User: How can a small helical binder grip a surface where greasy side chains lie among charged ones, when burying a charge costs it its water? The target is a bacterial thioesterase superfamily protein, and the binder has 67 residues.

Target: MKNHITFVKVRYSETDQMGFVHHSNYAQYLEIARLEWLEQLGISYKWMEENGVMLPVYNLNTTFKKSALFDDCLKIETSLRNIPTVRIMFDYKVYNQNEELLTVASTELIFMNTKTGRPMRCPKYILEKL

Starting binder: QEFTDDEMEETFMQILDALLSGNISDGARQEYIKILKKYIKYLEQNGDDEDSKALLADFKDSLKELQ

The two are predicted to dock like this:
């Protein structure tokens, strides 16, 4: 499946007094990564929503192996787990600038029709690029 | 018994809609489990193409969630 690499610099506001990234920030890092994964296929998430398709997160799983620190440059490898049907599954590996594995994660998202608010099939314009 | 991809996907979208609502009765939950097991068995016996593999993976994930 197609992989994408995203770089995210940890900001001061994302860390506690000890300089450790609070785990809640990972949802945002992973969102940046999967949106960039779509962009590499030529697909803007804003355009998708303007054209009737949204992609809410249904499930988020994270396993934290080592803390991320203020000013770390995170390297996020994003991969597609399966060819999507009604759901799309991403796997993520997050490294620091020293190539140490910090976090592994996965997200499950459901294709939803923005007009009806109901599940739908993965659009053909995505399937064609896989 | 024969199932079409369209029938299976339509039923699956109804199951996901119910899961997203958060209002699934115990009876409905058991019916969804039974239906998904039938579809999984059918796809394992009759589907070897990429579309069937994708459906199978998606159905197995939902069955695991319901159980």
């Amino acid at each position: 499946m197609k992989n994408h690499i995203t770089f995210v610099k940890v900001r001061y506001s994302e860390t506690d007094q000890m300089g450790f990234v609070h785990h809640s920030n990972y949802a945002q890092y992973l969102e940046i990564a999967r949106l960039e994964w779509l962009e590499q296929l030529g697909i803007s998430y804003k355009w998708m929503e303007e054209n009737g398709v949204m992609l809410p997160v249904y499930n988020l799983n994270t396993t934290f192996k080592k803390s991320a620190l203020f000013d770390d440059c995170l390297k996020i490898e994003t991969s597609l787990r399966n060819i999507p049907t009604v759901r799309i599954m991403f796997d993520y590996k997050v490294y620091n600038q020293n190539e140490e594995l910090l976090t592994v994660a996965s997200t499950e998202l459901i294709f939803m029709n923005t007009k009806t608010g109901r599940p739908m099939r993965c659009p053909k314009y995505i399937l064609e690029k896989l | 018994q024969e199932f079409t991809d369209d029938e299976m996907e339509e039923t699956f979208m109804q199951i996901l809609d119910a899961l997203l609502s958060g209002n699934i009765s115990d009876g409905a939950r058991q019916e969804y489990i039974k239906i998904l097991k039938k579809y999984i068995k059918y796809l394992e016996q009759n589907g070897d193409d990429e579309d069937s593999k994708a459906l199978l993976a998606d159905f197995k994930d939902s069955l695991k969630e319901l159980q």

Model: It has to repay that cost through shape and chemical pairing. All structures and outcomes here come from computation, not experiment.

User: Trial 1 makes E9Q, F12E and M13E in binder helix 1. What happens?

Model: The start has no reliable docking position, so its contacts are unknown. The variant ranks about the same and is equally unsettled. The start stays.

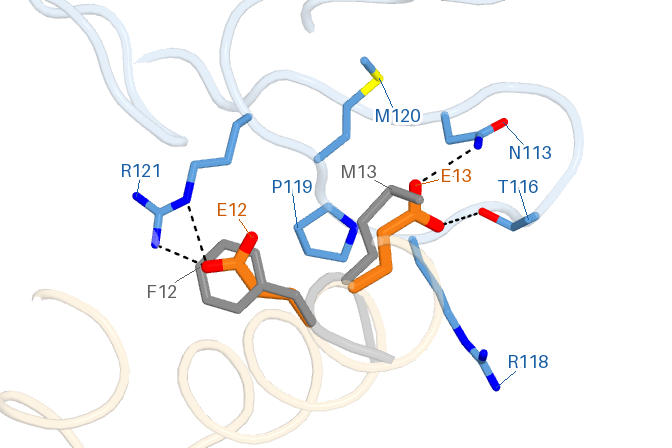
M13E and F12E near target M120 and R121, old binder overlaid on the new pose, with old side chains gray, new ones orange and target residues blue. Here and below, any dashes link polar atoms that lie close in one sampled model; the description keeps to bonds found in a majority of the models.

User: Trial 2 tries L16M, D17E and L20A, further along that helix?

Model: The ranking is essentially unchanged, with no trustworthy contacts to interpret.

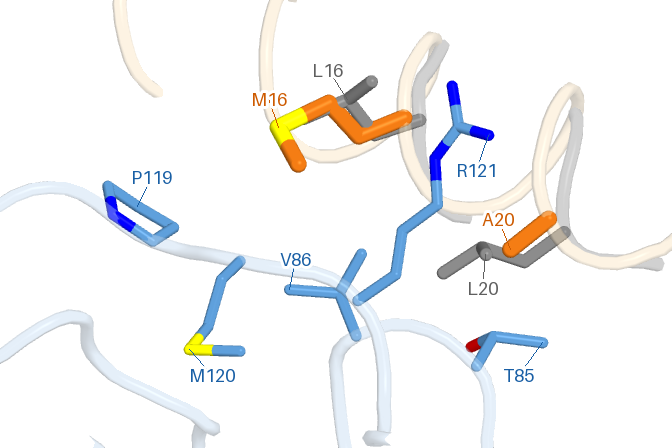
L16M and L20A near target V86 and P119, old binder overlaid on the new pose.

User: And trial 3, with F12E, D17F and L20M, plus D58N in helix 3?

Model: It ranks lower than the start. Without a dependable pose, the cause is unclear.

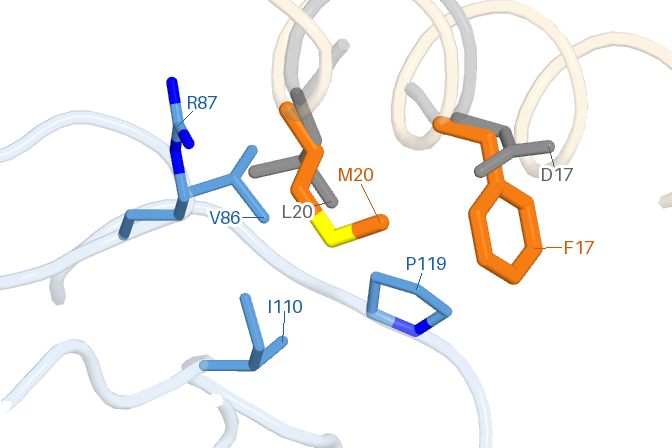
L20M and D17F near target I110 and P119, old binder overlaid on the new pose.

User: Trial 4 spans all three helices: E9Q, M13E, Q45K and D51F.

Model: The modelled interaction gets far stronger, making this the best design so far. Binder Q9 rests against target R121. E13 forms a salt bridge with that arginine, hydrogen-bonds to its backbone and touches target V86 and M120. Binder F51 covers target I83 and T85, while K45 finds no lasting partner. Charge pairing and nonpolar burial probably help, but no mutation is isolated, and E9Q and M13E bring no gain in trial 1's combination.

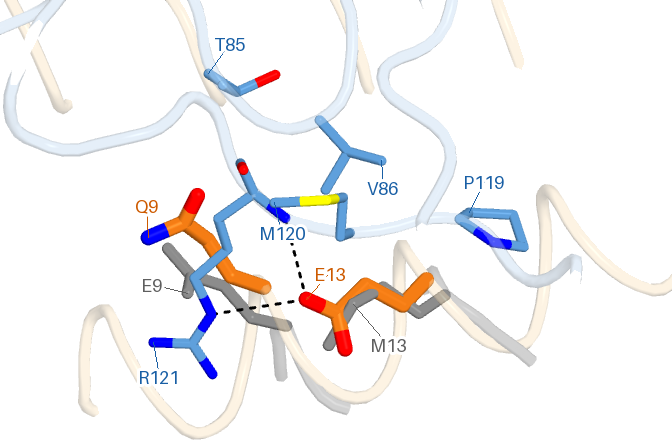
M13E and E9Q beside target V86, M120 and R121.

User: Keeping those four, trial 5 adds E10D, L16I, Y39M and F59L.

Model: Binder E10 grazes target R121, and L16 nestles among target V86, R87, I110 and P119. The other two, in helices 2 and 3, lack steady contacts. The result is roughly a tie, so nothing is kept. D10 pairs with target R121, but I16 loses target R87 and some packing elsewhere disappears, so the effects may cancel.

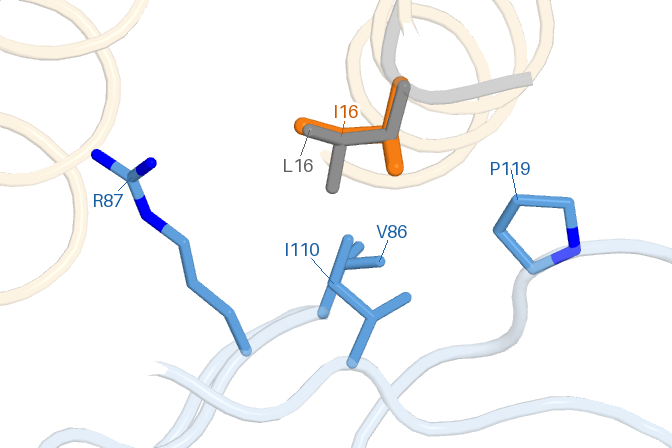
L16I among target V86, R87, I110 and P119.

User: What about E10D, L19M and D61E in trial 6?

Model: Binder E10 and L19 brush target R121 and Y58 respectively, and D61, in helix 3, pairs with target R87. This variant ranks lower. D10 again bridges to target R121, but M19 loses contact and E61 sits near target E108. The longer acid may trade attraction for repulsion.

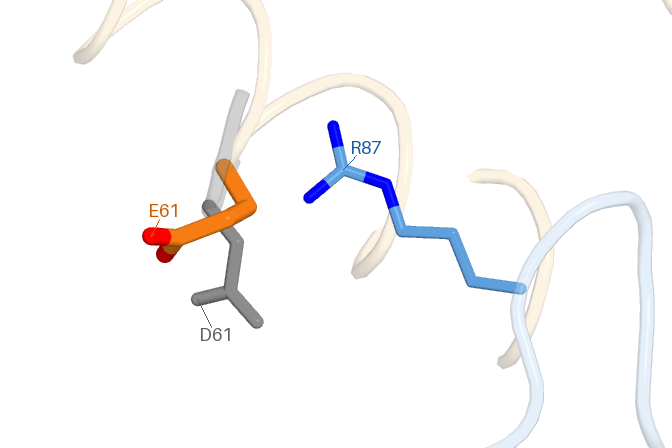
D61E beside target R87.

User: Trial 7 combines E10D, L16M, D17Y and D58N.

Model: Besides the E10 and L16 contacts already described, binder D17 pairs with target R118 and touches P119, while D58 hydrogen-bonds to target T85 and leans on R87. The modelled interaction gets far weaker, and no reliable pose remains. Disturbing both contacting helices at once may be responsible.

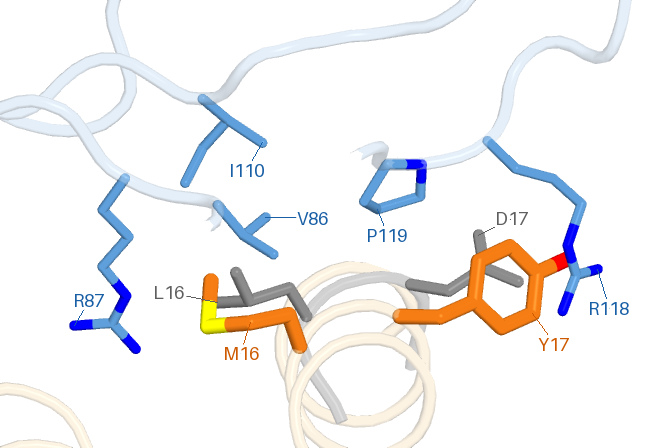
L16M and D17Y with target V86, I110, R118 and P119.

User: How do Q14D and L20M, both in helix 1, fare in trial 8?

Model: Binder Q14 has no stable partner, and L20 lies against target Y58, I110, M112 and P119. The pair ranks higher and is carried forward. D14 gains a salt bridge to target R118, and M20 keeps all those neighbours except P119. The added charge pair, methionine's flexible fit, or both could explain it.

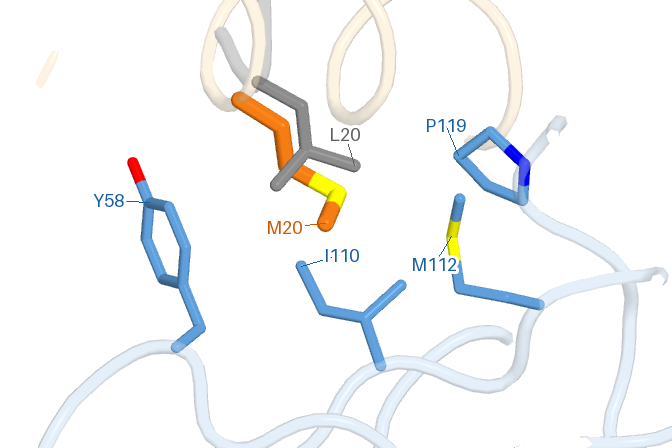
L20M against target Y58, I110, M112 and P119.

User: Trial 9 makes D14Q, with E50W and A54Q in helix 3.

Model: Binder D14 holds target R118, while E50 and A54 both touch target I83. The design ranks far lower and its placement becomes uncertain. Losing the salt bridge or crowding I83 with larger side chains are plausible causes.

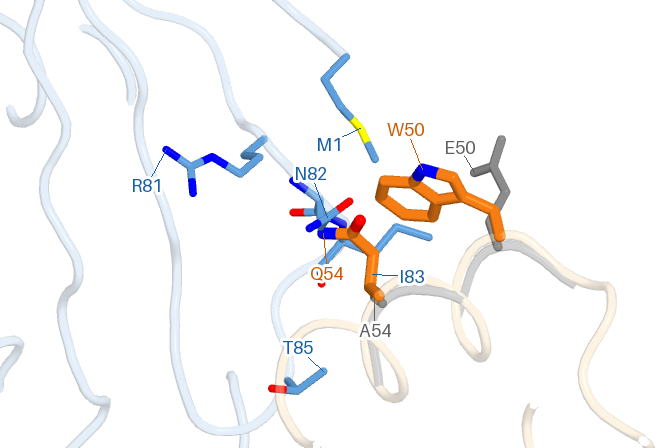
A54Q and E50W near target N82 and I83, variant overlaid on the earlier design's pose.

User: Trial 10 brings together F12E, L16I and D17Y.

Model: Binder F12 touches target V86, L16 meets target V86, I110 and P119, and D17 engages target R118 and P119. The modelled interaction gets stronger, and all three join the best design so far. E12 hydrogen-bonds to target T85 and the V86 backbone and pairs with R121. I16 adds target R87, and Y17 lies against target R118 and P119. An aromatic ring suits arginine and proline surfaces, which may help. Each mutation appears earlier in a discarded combination, so context seems to matter.

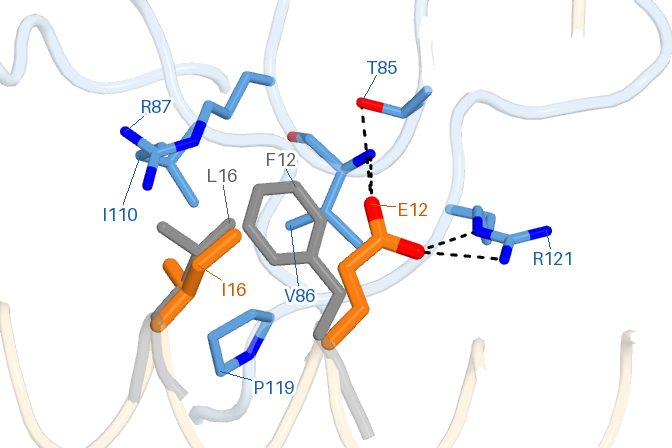
L16I and F12E with target T85, V86, R87 and R121.

User: What follows from D5F, E13M, L19I and D58N in trial 11?

Model: In helix 1, binder D5 pairs with target R121, E13 touches target P119 and M120, and L19 skims target Y58 and R87. Binder D58 bonds to target T85 and pairs with R87. The variant ranks lower. M13 packs more widely, but F5 loses contact, and N58 hydrogen-bonds to target R87 without the salt bridge or the T85 bond. Extra packing apparently cannot replace those acids.

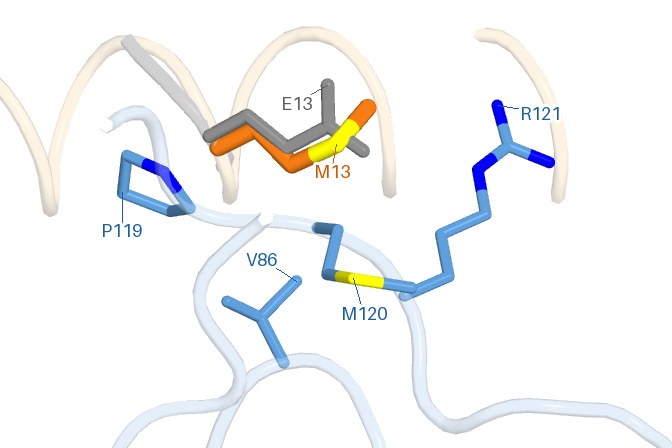
E13M beside target V86, P119, M120 and R121.

User: Trial 12 tries D5L, E50G and D58S.

Model: Binder D5 and D58 hold target R121 and R87 respectively, and E50 just reaches target I83. Here the modelled interaction gets far weaker, leaving no credible pose. Removing two salt bridges probably hurts, and glycine may loosen helix 3.

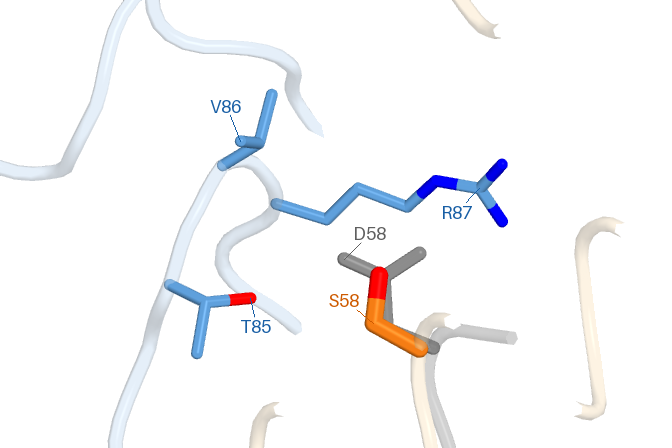
D58S near target T85, V86 and R87.

User: And E12G with D61G, in trial 13?

Model: Binder E12 bonds to target T85, V86 and R121, whereas D61 now only grazes target R87. The ranking hardly moves, and neither is kept. G61 still grazes R87 and G12 loses its contacts, but binder D6 and E13 pick up bonds to target R121. Neighbours may therefore compensate for E12.

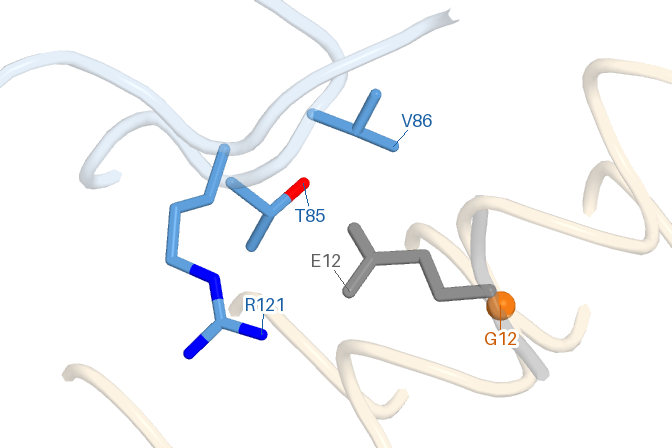
E12G beside target T85, V86 and R121.

User: Trial 14 makes D5W and E13L, plus A57H and S62Q in helix 3.

Model: Binder D5 pairs with target R121, E13 touches target P119 and M120, A57 brushes target N82, and S62 hydrogen-bonds to target R87. This set ranks lower. W5 and Q62 lose their partners, H57 makes only glancing contacts, and L13 adds target V86. The lost bonds to arginines likely outweigh that packing.

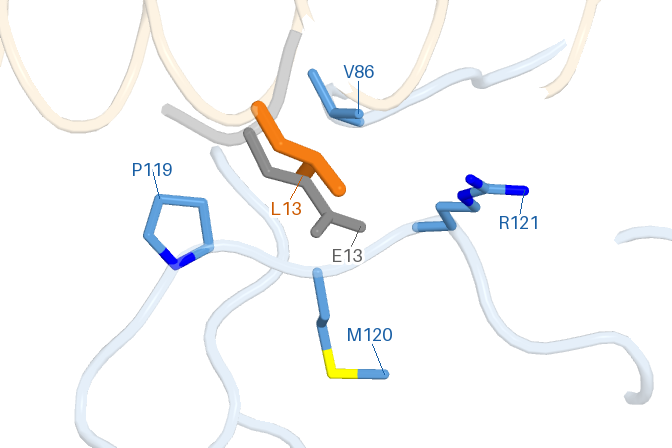
E13L against target V86, P119 and M120.

User: What do Q9D, E50L and E65N do in trial 15?

Model: Binder Q9 rests on target R121 and E50 skims target I83. E65, late in helix 3, hydrogen-bonds to target Y58 and pairs with R87, though near the like-charged E108. The modelled interaction becomes far weaker. D9 gains a salt bridge to target R121 and L50 still skims I83, but N65 disengages and binder E12 loses its hydrogen bonds. Losing E65's anchorage is a plausible contributor.

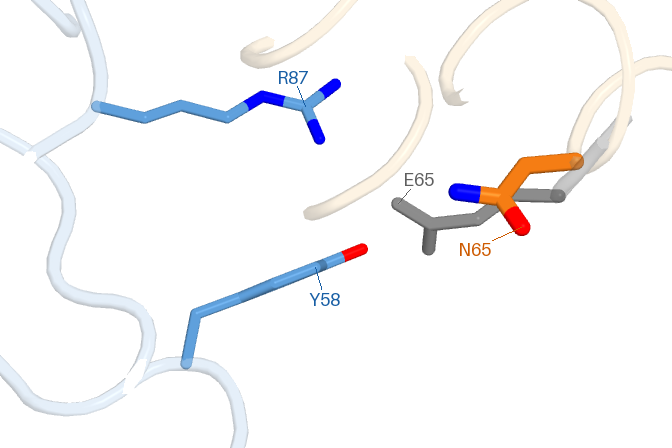
E65N near target Y58 and R87.

User: Trial 16 tries I16V, L19V and E50S.

Model: Binder I16 contacts target V86, R87, I110 and P119, L19 skims target Y58 and R87, and E50 brushes target I83. It ranks lower than the best design so far. S50 settles against I83, but both valines lose target R87, and binder E12 loses its hydrogen bonds. Shorter side chains may fill this patch less well.

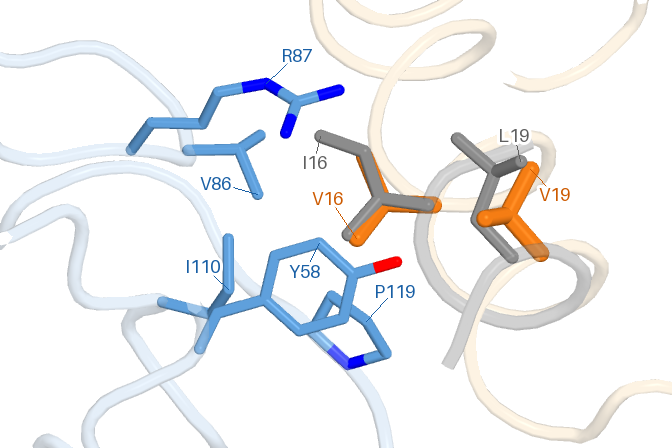
I16V and L19V with target Y58, V86, R87 and I110.

User: Which design is best overall, and what does this target want?

Model: Trial 10's design, which ranks far higher than the start and has a confidently predicted interface. It carries E9Q, F12E, M13E, Q14D, L16I, D17Y, L20M, Q45K and D51F.

Final binder: QEFTDDEMQETEEDIIYALMSGNISDGARQEYIKILKKYIKYLEKNGDDEFSKALLADFKDSLKELQ

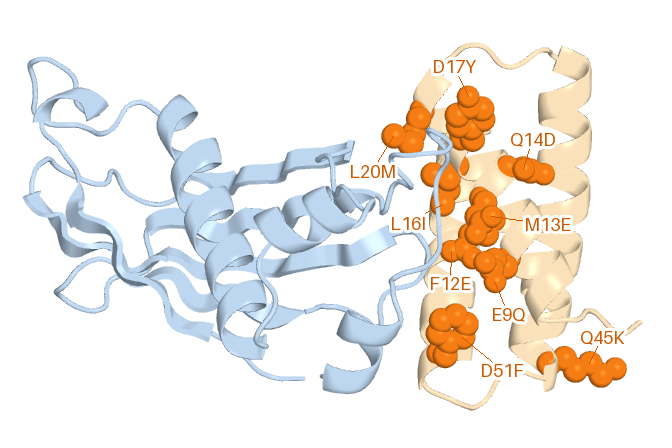
The final complex, target pale blue and binder pale orange, with side chains that differ from the start as orange spheres.

The predictions favor a nonpolar centre on binder helix 1: isoleucine or leucine at 16 against target V86, I110 and P119, methionine at 20 against target Y58 and M112, and tyrosine at 17 over target R118. On helix 3, binder F51 and a small A54 cover the target's I83–T85 loop.

Around this, they favor acids facing arginines: binder D5 and the apparently replaceable E12 at target R121, D14 at target R118, and D58 and E65, aided by S62, at target R87. They disfavor combinations that neutralize binder positions 5, 50, 58 or 65, make 13 greasy, or put a longer acid at 61 near target E108. Because mutations always come in groups, each single-position preference remains an inference.